# How mutations shape a minibinder's fit to a phasin domain

The starting design is an 80-residue minibinder whose two helices lie against a largely helical target, a phasin domain-containing protein from Alphaproteobacteria.

Starting binder: SDEEDEEKFEALIPRILKERRGIINQLKRDVDEHLEAAREKGMSDPAVADSLMAIATKNGAKLAASATRITKDLKELKAQ

Target: MNQQFETAQKYGKESMDSLLRSFGTLSKGSQAIAVEAADFVKQSIEQTTATLEKLAGVRSLDKAIEIQTEYLKTSYERFLAQSTKMAELYGNLAKEMVKPLESFAAKVPAAA

Predicted starting complex, target first:
Amino acid sequence: MNQQFETAQKYGKESMDSLLRSFGTLSKGSQAIAVEAADFVKQSIEQTTATLEKLAGVRSLDKAIEIQTEYLKTSYERFLAQSTKMAELYGNLAKEMVKPLESFAAKVPAAA
Amino acid sequence: SDEEDEEKFEALIPRILKERRGIINQLKRDVDEHLEAAREKGMSDPAVADSLMAIATKNGAKLAASATRITKDLKELKAQ
Repeated sequence: MNQQFETAQKYGKESMDSLLRSFGTLSKGSQAIAVEAADFVKQSIEQTTATLEKLAGVRSLDKAIEIQTEYLKTSYERFLAQSTKMAELYGNLAKEMVKPLESFAAKVPAAA
Repeated sequence: SDEEDEEKFEALIPRILKERRGIINQLKRDVDEHLEAAREKGMSDPAVADSLMAIATKNGAKLAASATRITKDLKELKAQ
């Protein structure tokens, strides 16, 4: 077992490529959101699978608490990072949605 | 008793594994079903992208809630 996450990395890459091909006709903003969501799914599977492997070998209550507490800390950190990325991506999408309104406003400048 | 507490601990680990494995399997299934539905209805709908994000968020929240509850239960058992 030379690299403990090598299989999870390969699974994640293949899943993201499949999702991107499935959403190739979406707007660029929607596609970016789909890519980020797929990446979060990959990371969640990888993290939870690694934790399950640790829990399967545990023999004490103290060690089980340690493993679960570590999982919570890492999950929280990932969630915060995901929330930051999503806020940016939705902001970009919102800018694309208001461009027609901005163009319309520019076409009515002669209100005197 | 000590004997009851030891039995509770030994029973908890398989249930933790089953619950968490179940949530991961549901996440994989939700993504697969979304992909299939999106292909059947077309892929150019922004709502499709939003629902994929909702699936990821929902299952992530389930994992976090499960882990929080299980950790609390383990700490309460230890305090006994």

The binder's first helix lays F9, L17, I24, L27 and V31 along a mostly hydrophobic stretch from target V41 to A64. Its second helix reaches from target F23 and Y90 at one end to L61 and I65 at the other. All structures and outcomes here are a model's predictions, and none has been measured.

Each mutant is made from, and compared with, the incumbent, meaning the best design so far. Mutations always refer to binder residues.

## 1. I24Y and A67W

Would I24Y with A67W make the binder better?

Prediction: Probably not; it looks far worse. In the incumbent, binder I24 rests on target I45 and T48, and binder A67 on target Y71 and L72. The mutant has no reliable bound arrangement. Large aromatic rings may overcrowd these sites, though neither mutation can be blamed individually.

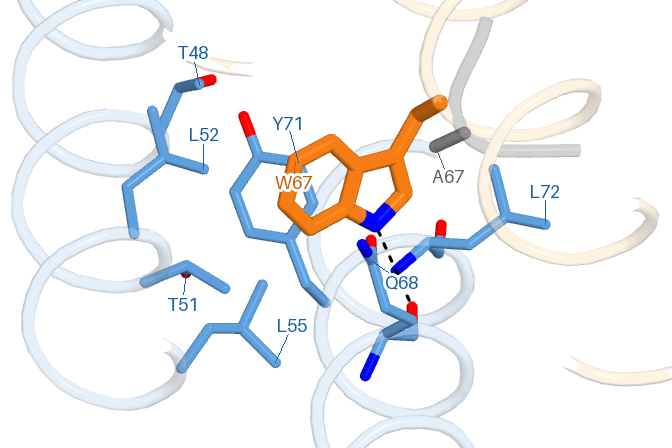
A67W beside target Q68, Y71 and L72, with the old side chain gray, the new one orange and the target's residues blue. The close-ups each come from a single predicted structure, whose polar contacts are dashed; the text counts only contacts that most of the models share.

## 2. K28F and L74I

Is the mutant carrying K28F and L74I likely to gain or lose affinity?

Prediction: Likely to lose a great deal. Binder K28 ordinarily touches target I45, while binder L74 nestles among target L61, A64 and I65. With both changed, the model cannot place the binder confidently. Isoleucine's branch near the backbone may fit poorly, or the new ring may be responsible.

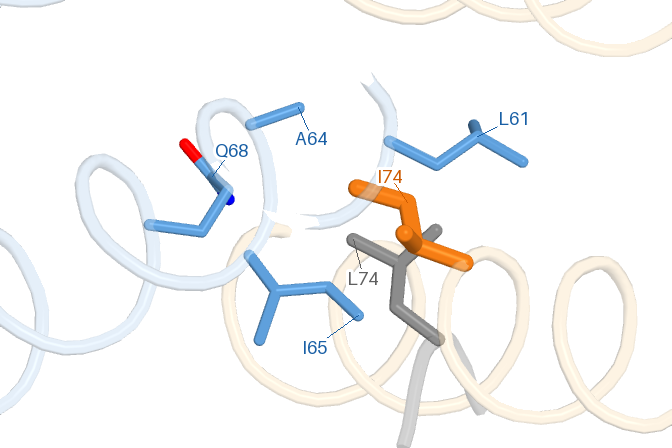
L74I among target L61, A64, I65 and Q68.

## 3. I24V

Does I24V cost us anything in binding?

Prediction: No cost; binding should hold. Valine, one carbon smaller, keeps target T48 but loses I45, and a few distant contacts shift. The position seems to tolerate a smaller branched side chain, but without a gain the incumbent stays.

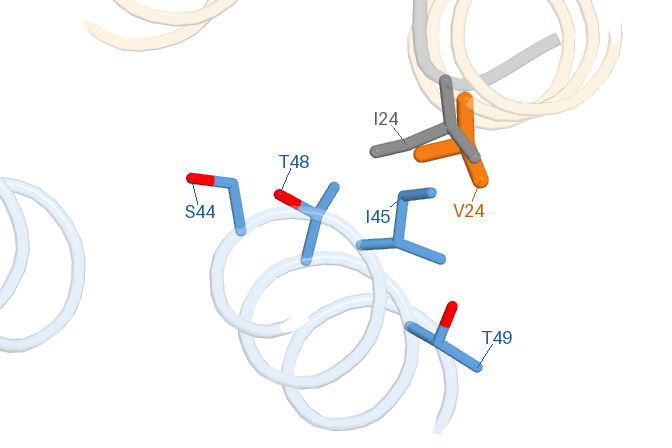
I24V near target I45 and T48.

## 4. L52P

What verdict would you give L52P?

Prediction: Unfavourable; modelled binding goes down. Binder L52 lies against target A34 and A37, whereas the proline mutant's placement is uncertain. Proline lacks the backbone hydrogen that a helix uses for bonding, so it plausibly distorts the second helix as well as removing leucine's packing.

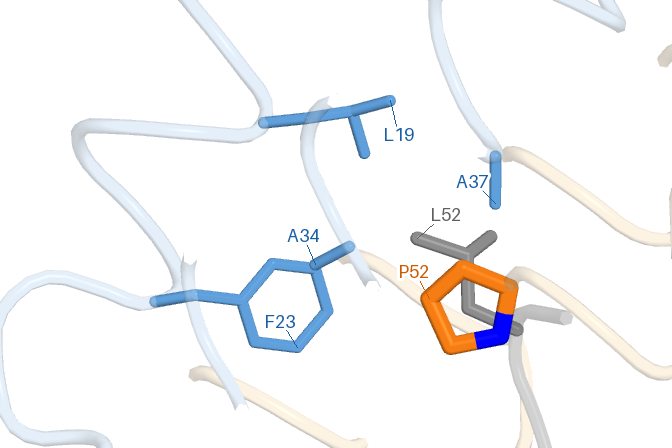
L52P, laid onto the earlier design's pose, near target L19, F23, A34 and A37.

## 5. A49G and K75Y

Do A49G and K75Y hurt binding?

Prediction: No, computed binding is essentially unchanged. Binder A49 touches target S30, while glycine only grazes target I33, A34 and A37. Binder Y75 meets target I65 just as lysine does. Both changes may be harmless, or they may offset each other. Neither is kept.

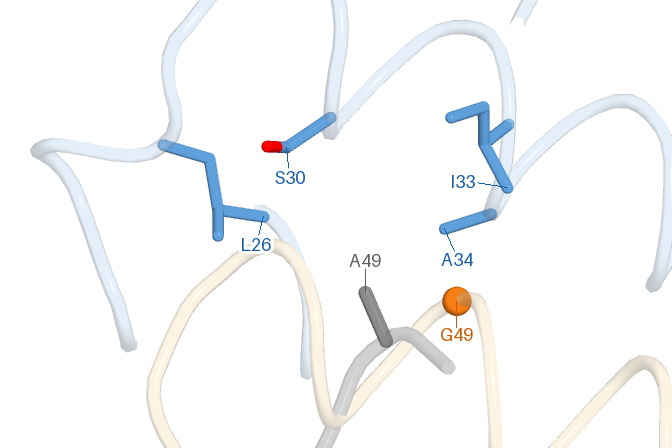
A49G beside target S30, I33 and A34.

## 6. M53L and K78M

May I ask whether M53L with K78M is bad news for binding?

Prediction: Yes, it looks like very bad news. Binder M53 normally contacts target M86, and binder K78 lies across target L61 and I65 while forming a salt bridge with D62. The mutant yields no trustworthy complex. Losing the charge pair and shortening the reach at binder position 53 could both contribute.

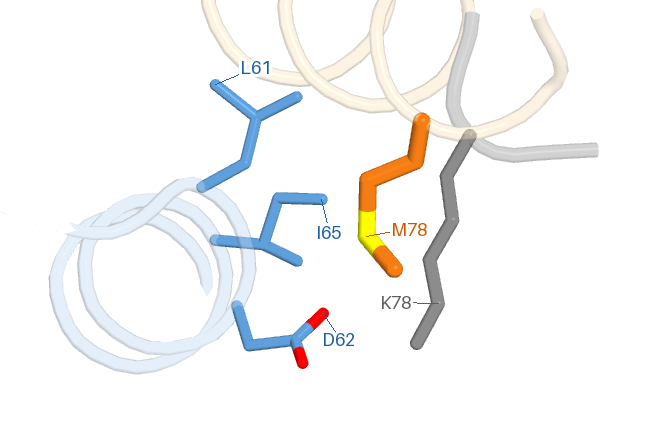
K78M beside target L61, D62 and I65.

## 7. L17V

Would L17V make the binder better?

Prediction: Probably not; it looks unchanged. Leucine covers target L52 and A56, but valine only brushes target L52. Binder I13 picks up target L55, which may compensate. The incumbent keeps its leucine.

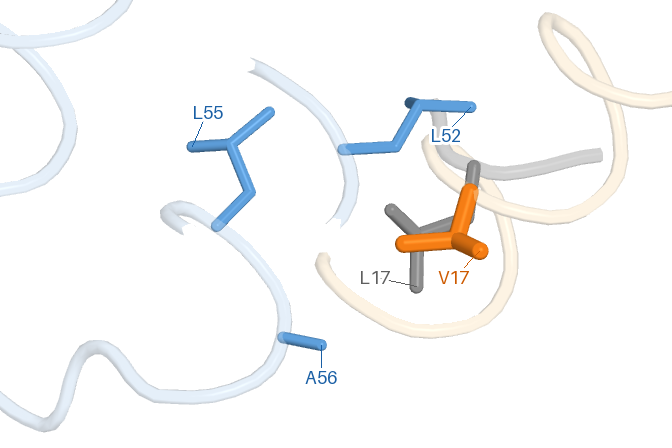
L17V facing target L52, L55 and A56.

## 8. I16L and M43F

Are I16L and M43F together likely to raise or lower affinity?

Prediction: Likely neither; affinity probably holds. Binder L16 settles onto target L55, which isoleucine scarcely reaches. In the binder's loop, F43 gives up methionine's contact with target F23 and skims target S27 and Q31. Some packing on target Q68 and Y71 also goes. Gains and losses may balance, and the pair is set aside.

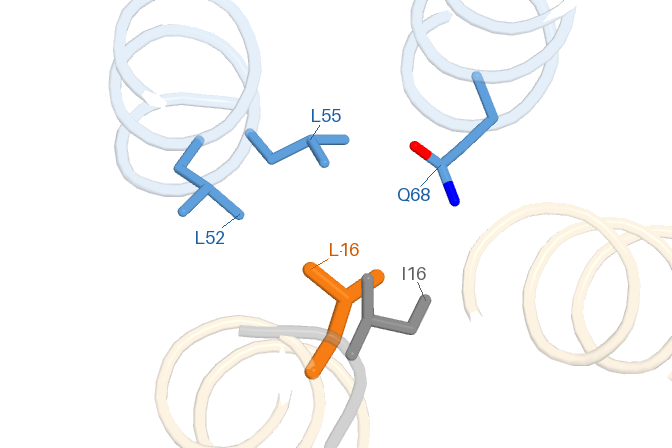
I16L near target L52, L55 and Q68.

## 9. M43L

Does M43L cost any binding?

Prediction: No, binding is expected to hold. Leucine loses target F23 and finds no lasting partner, while binder R20 gains a hydrogen bond to target Y71. Together with the previous mutant, this suggests that the loop contact is dispensable. The incumbent is unchanged.

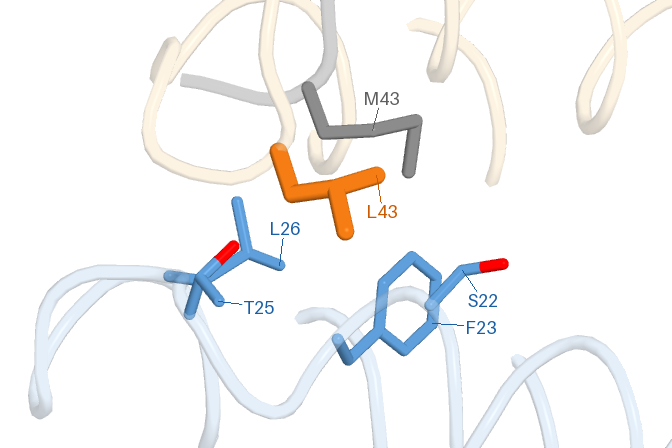
M43L near target F23 and L26.

## 10. K78M

What is the verdict on K78M alone?

Prediction: Unfavourable; computed binding falls. Methionine could offer hydrophobic surface to target L61 and I65, but it cannot replace lysine's salt bridge with target D62, and the model finds no convincing placement. The charge therefore appears useful. The drop is smaller than in mutant 6, hinting that M53L adds harm there.

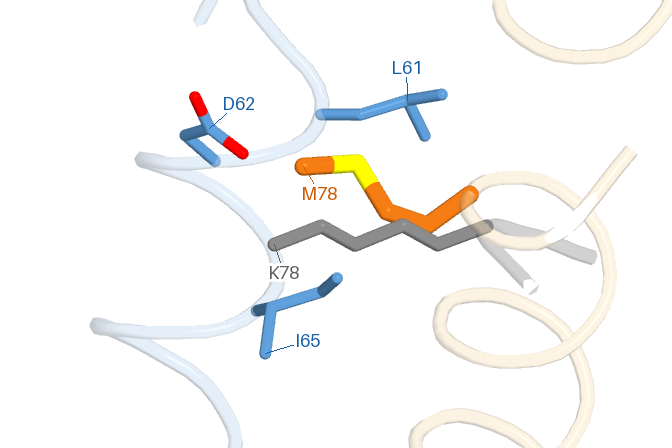
K78M with target L61, D62 and I65.

## 11. D50V

Does D50V hurt binding?

Prediction: No, it helps greatly in the model. Binder D50 hydrogen-bonds to target Y90, and valine packs against that tyrosine instead. Nearby, binder M53 gains contact with target E36. Partly burying a charge means shedding favourable contacts with water, so a nonpolar side chain may suit this spot, at least in this design. The D50V mutant becomes the incumbent.

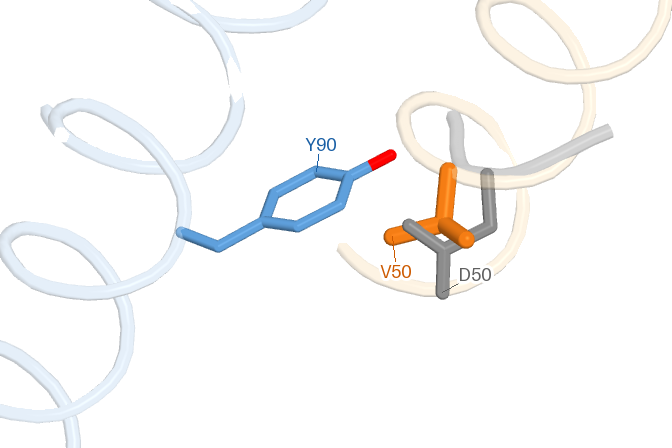
D50V beside target Y90.

## 12. D32E and A67T

Could you tell me whether D32E with A67T is bad news?

Prediction: Yes, binding is expected to weaken. The incumbent's D32 hydrogen-bonds to target S15, whereas the longer glutamate holds no steady contact. Binder T67 retains target Y71 and L72 and packs against Q68, but alanine's backbone hydrogen bond to that glutamine disappears. Either lost bond could matter, as could packing shifts elsewhere.

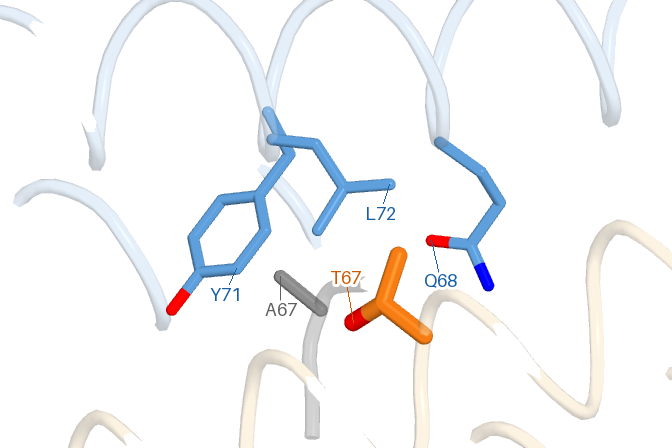
A67T against target Q68, Y71 and L72.

## 13. L17I

Would L17I improve the binder?

Prediction: Probably not; it looks about the same. Isoleucine touches target L52 and A56 just as leucine does. With valine also tolerated, this site seems indifferent to the exact aliphatic shape. The mutation is not carried forward.

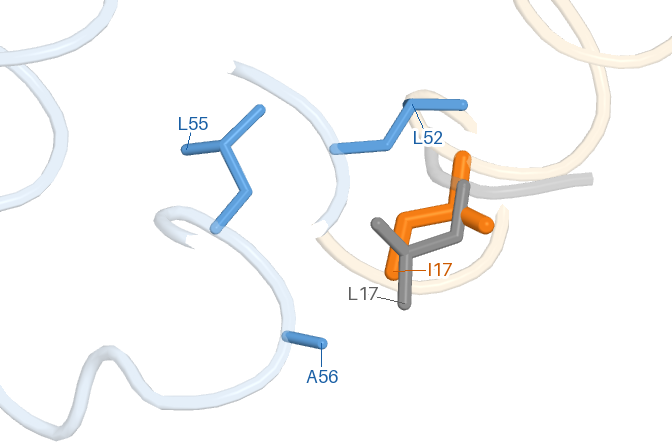
L17I facing target L52, L55 and A56.

## 14. R20F

Is the R20F mutant likely to gain or lose affinity?

Prediction: Likely to lose heavily. Binder R20 runs along target T48, L52 and Y71 and hydrogen-bonds to Q68. Phenylalanine touches all four but makes no hydrogen bond. Farther away, binder L35 loses target L19, and binder M53 loses target E36 and A37. A rigid ring may sit badly in this partly polar site and shift the helices.

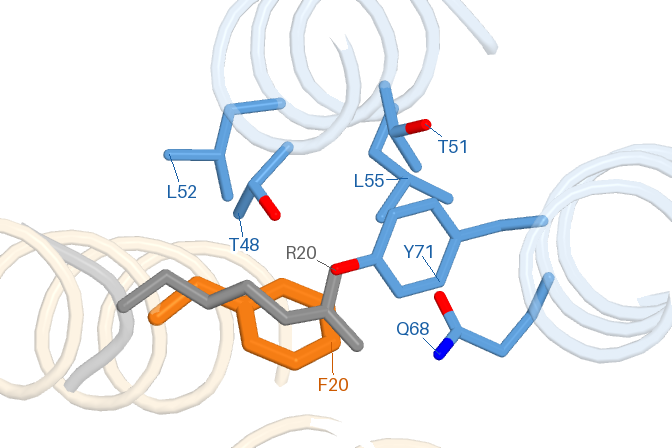
R20F among target T48, L52, Q68 and Y71.

## 15. D5I and R20Q

Do D5I and R20Q cost us anything?

Prediction: No, the mutant gains modelled binding. Binder D5 has no regular partner, and isoleucine only just reaches target L61. Binder Q20 keeps target L52 but drops arginine's other contacts, so the hydrogen bond to target Q68 appears inessential.

The contacts do not explain the gain. Removing a charge near hydrophobic surface might help at either position, but neither mutation is tested alone. Both join D50V in the new incumbent.

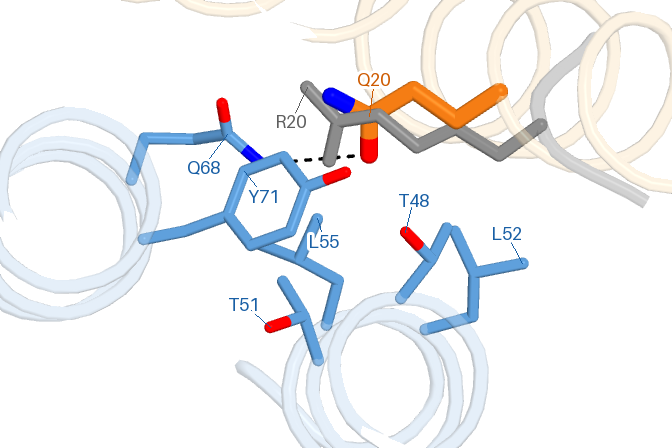
R20Q among target T48, L52, Q68 and Y71.

## 16. V50D and A67S

What verdict would you give V50D with A67S?

Prediction: Neutral; computed binding is flat. In this incumbent, V50 only lightly touches target I33, Y90 and L93, and aspartate restores the hydrogen bond to Y90. Binder S67 keeps target L72, loses Y71 and hydrogen-bonds to Q68.

Undoing D50V might be expected to hurt. Serine may compensate, or valine may matter less in this background. The incumbent retains V50 and A67.

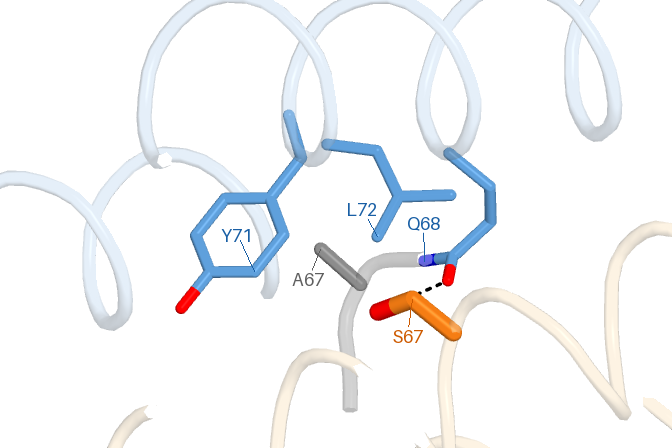
A67S beside target Q68, Y71 and L72.

## 17. L27M and A67S

Do L27M and A67S hurt binding?

Prediction: Yes, they are expected to hurt. Binder L27 spans target V41 and I45, while methionine holds only V41, and neighbouring binder K28 loses target Y11. Binder S67 preserves alanine's packing and again bonds to target Q68. Serine's presence in the previous, neutral mutant casts suspicion on L27M, although neither mutant isolates it. Both mutations are left behind.

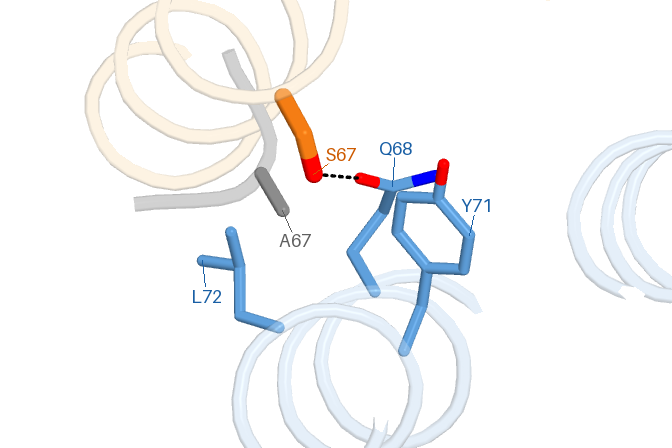
A67S with target Q68, Y71 and L72.

## What does this target want from a binder?

The best design is mutant 15, which carries D5I, R20Q and D50V. It is predicted to bind far better than the start, and its interface is modelled with confidence.

Best design: SDEEIEEKFEALIPRILKEQRGIINQLKRDVDEHLEAAREKGMSDPAVAVSLMAIATKNGAKLAASATRITKDLKELKAQ

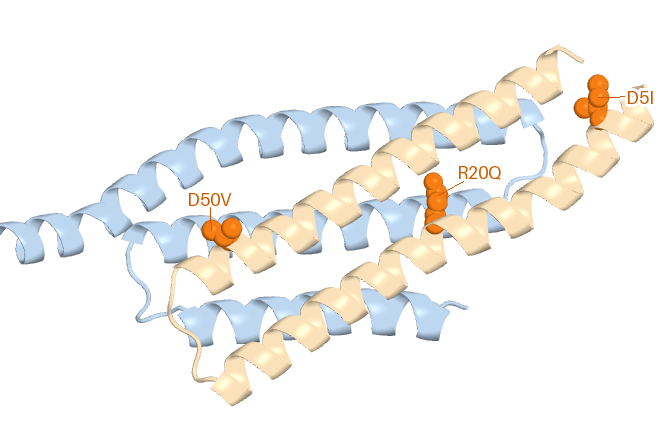
The whole final complex, with the target pale blue, the binder pale orange and the side chains changed by D5I, R20Q and D50V as orange spheres.

The predictions favour a long hydrophobic face spread over both helices. On the first, binder F9 meets the target's R59–A64 segment, L17 meets target L52 and A56, and binder I24, L27 and V31 cover target V41, I45 and T48. On the second, binder L52 and M53 gather around target A37, A67 fits against target Y71 and L72, and binder L74, L77 and K78 cover target L61 and I65.

Aliphatic side chains suit binder positions 17 and 24, with some freedom in size, and loop position 43 is permissive. Valine is favoured at binder position 50, though its advantage may depend on context. At position 20, the model prefers a flexible polar residue to phenylalanine, with glutamine doing best alongside I5. It also favours keeping binder K78 opposite target D62 and, less certainly, binder D32 near target Y11 and S15.

The clearest things to avoid are proline at binder position 52, phenylalanine at 20 and removal of the charge at 78. Paired mutations add more tentative warnings against large rings at binder positions 24, 28 and 67, and against reshaping L27, M53 or L74.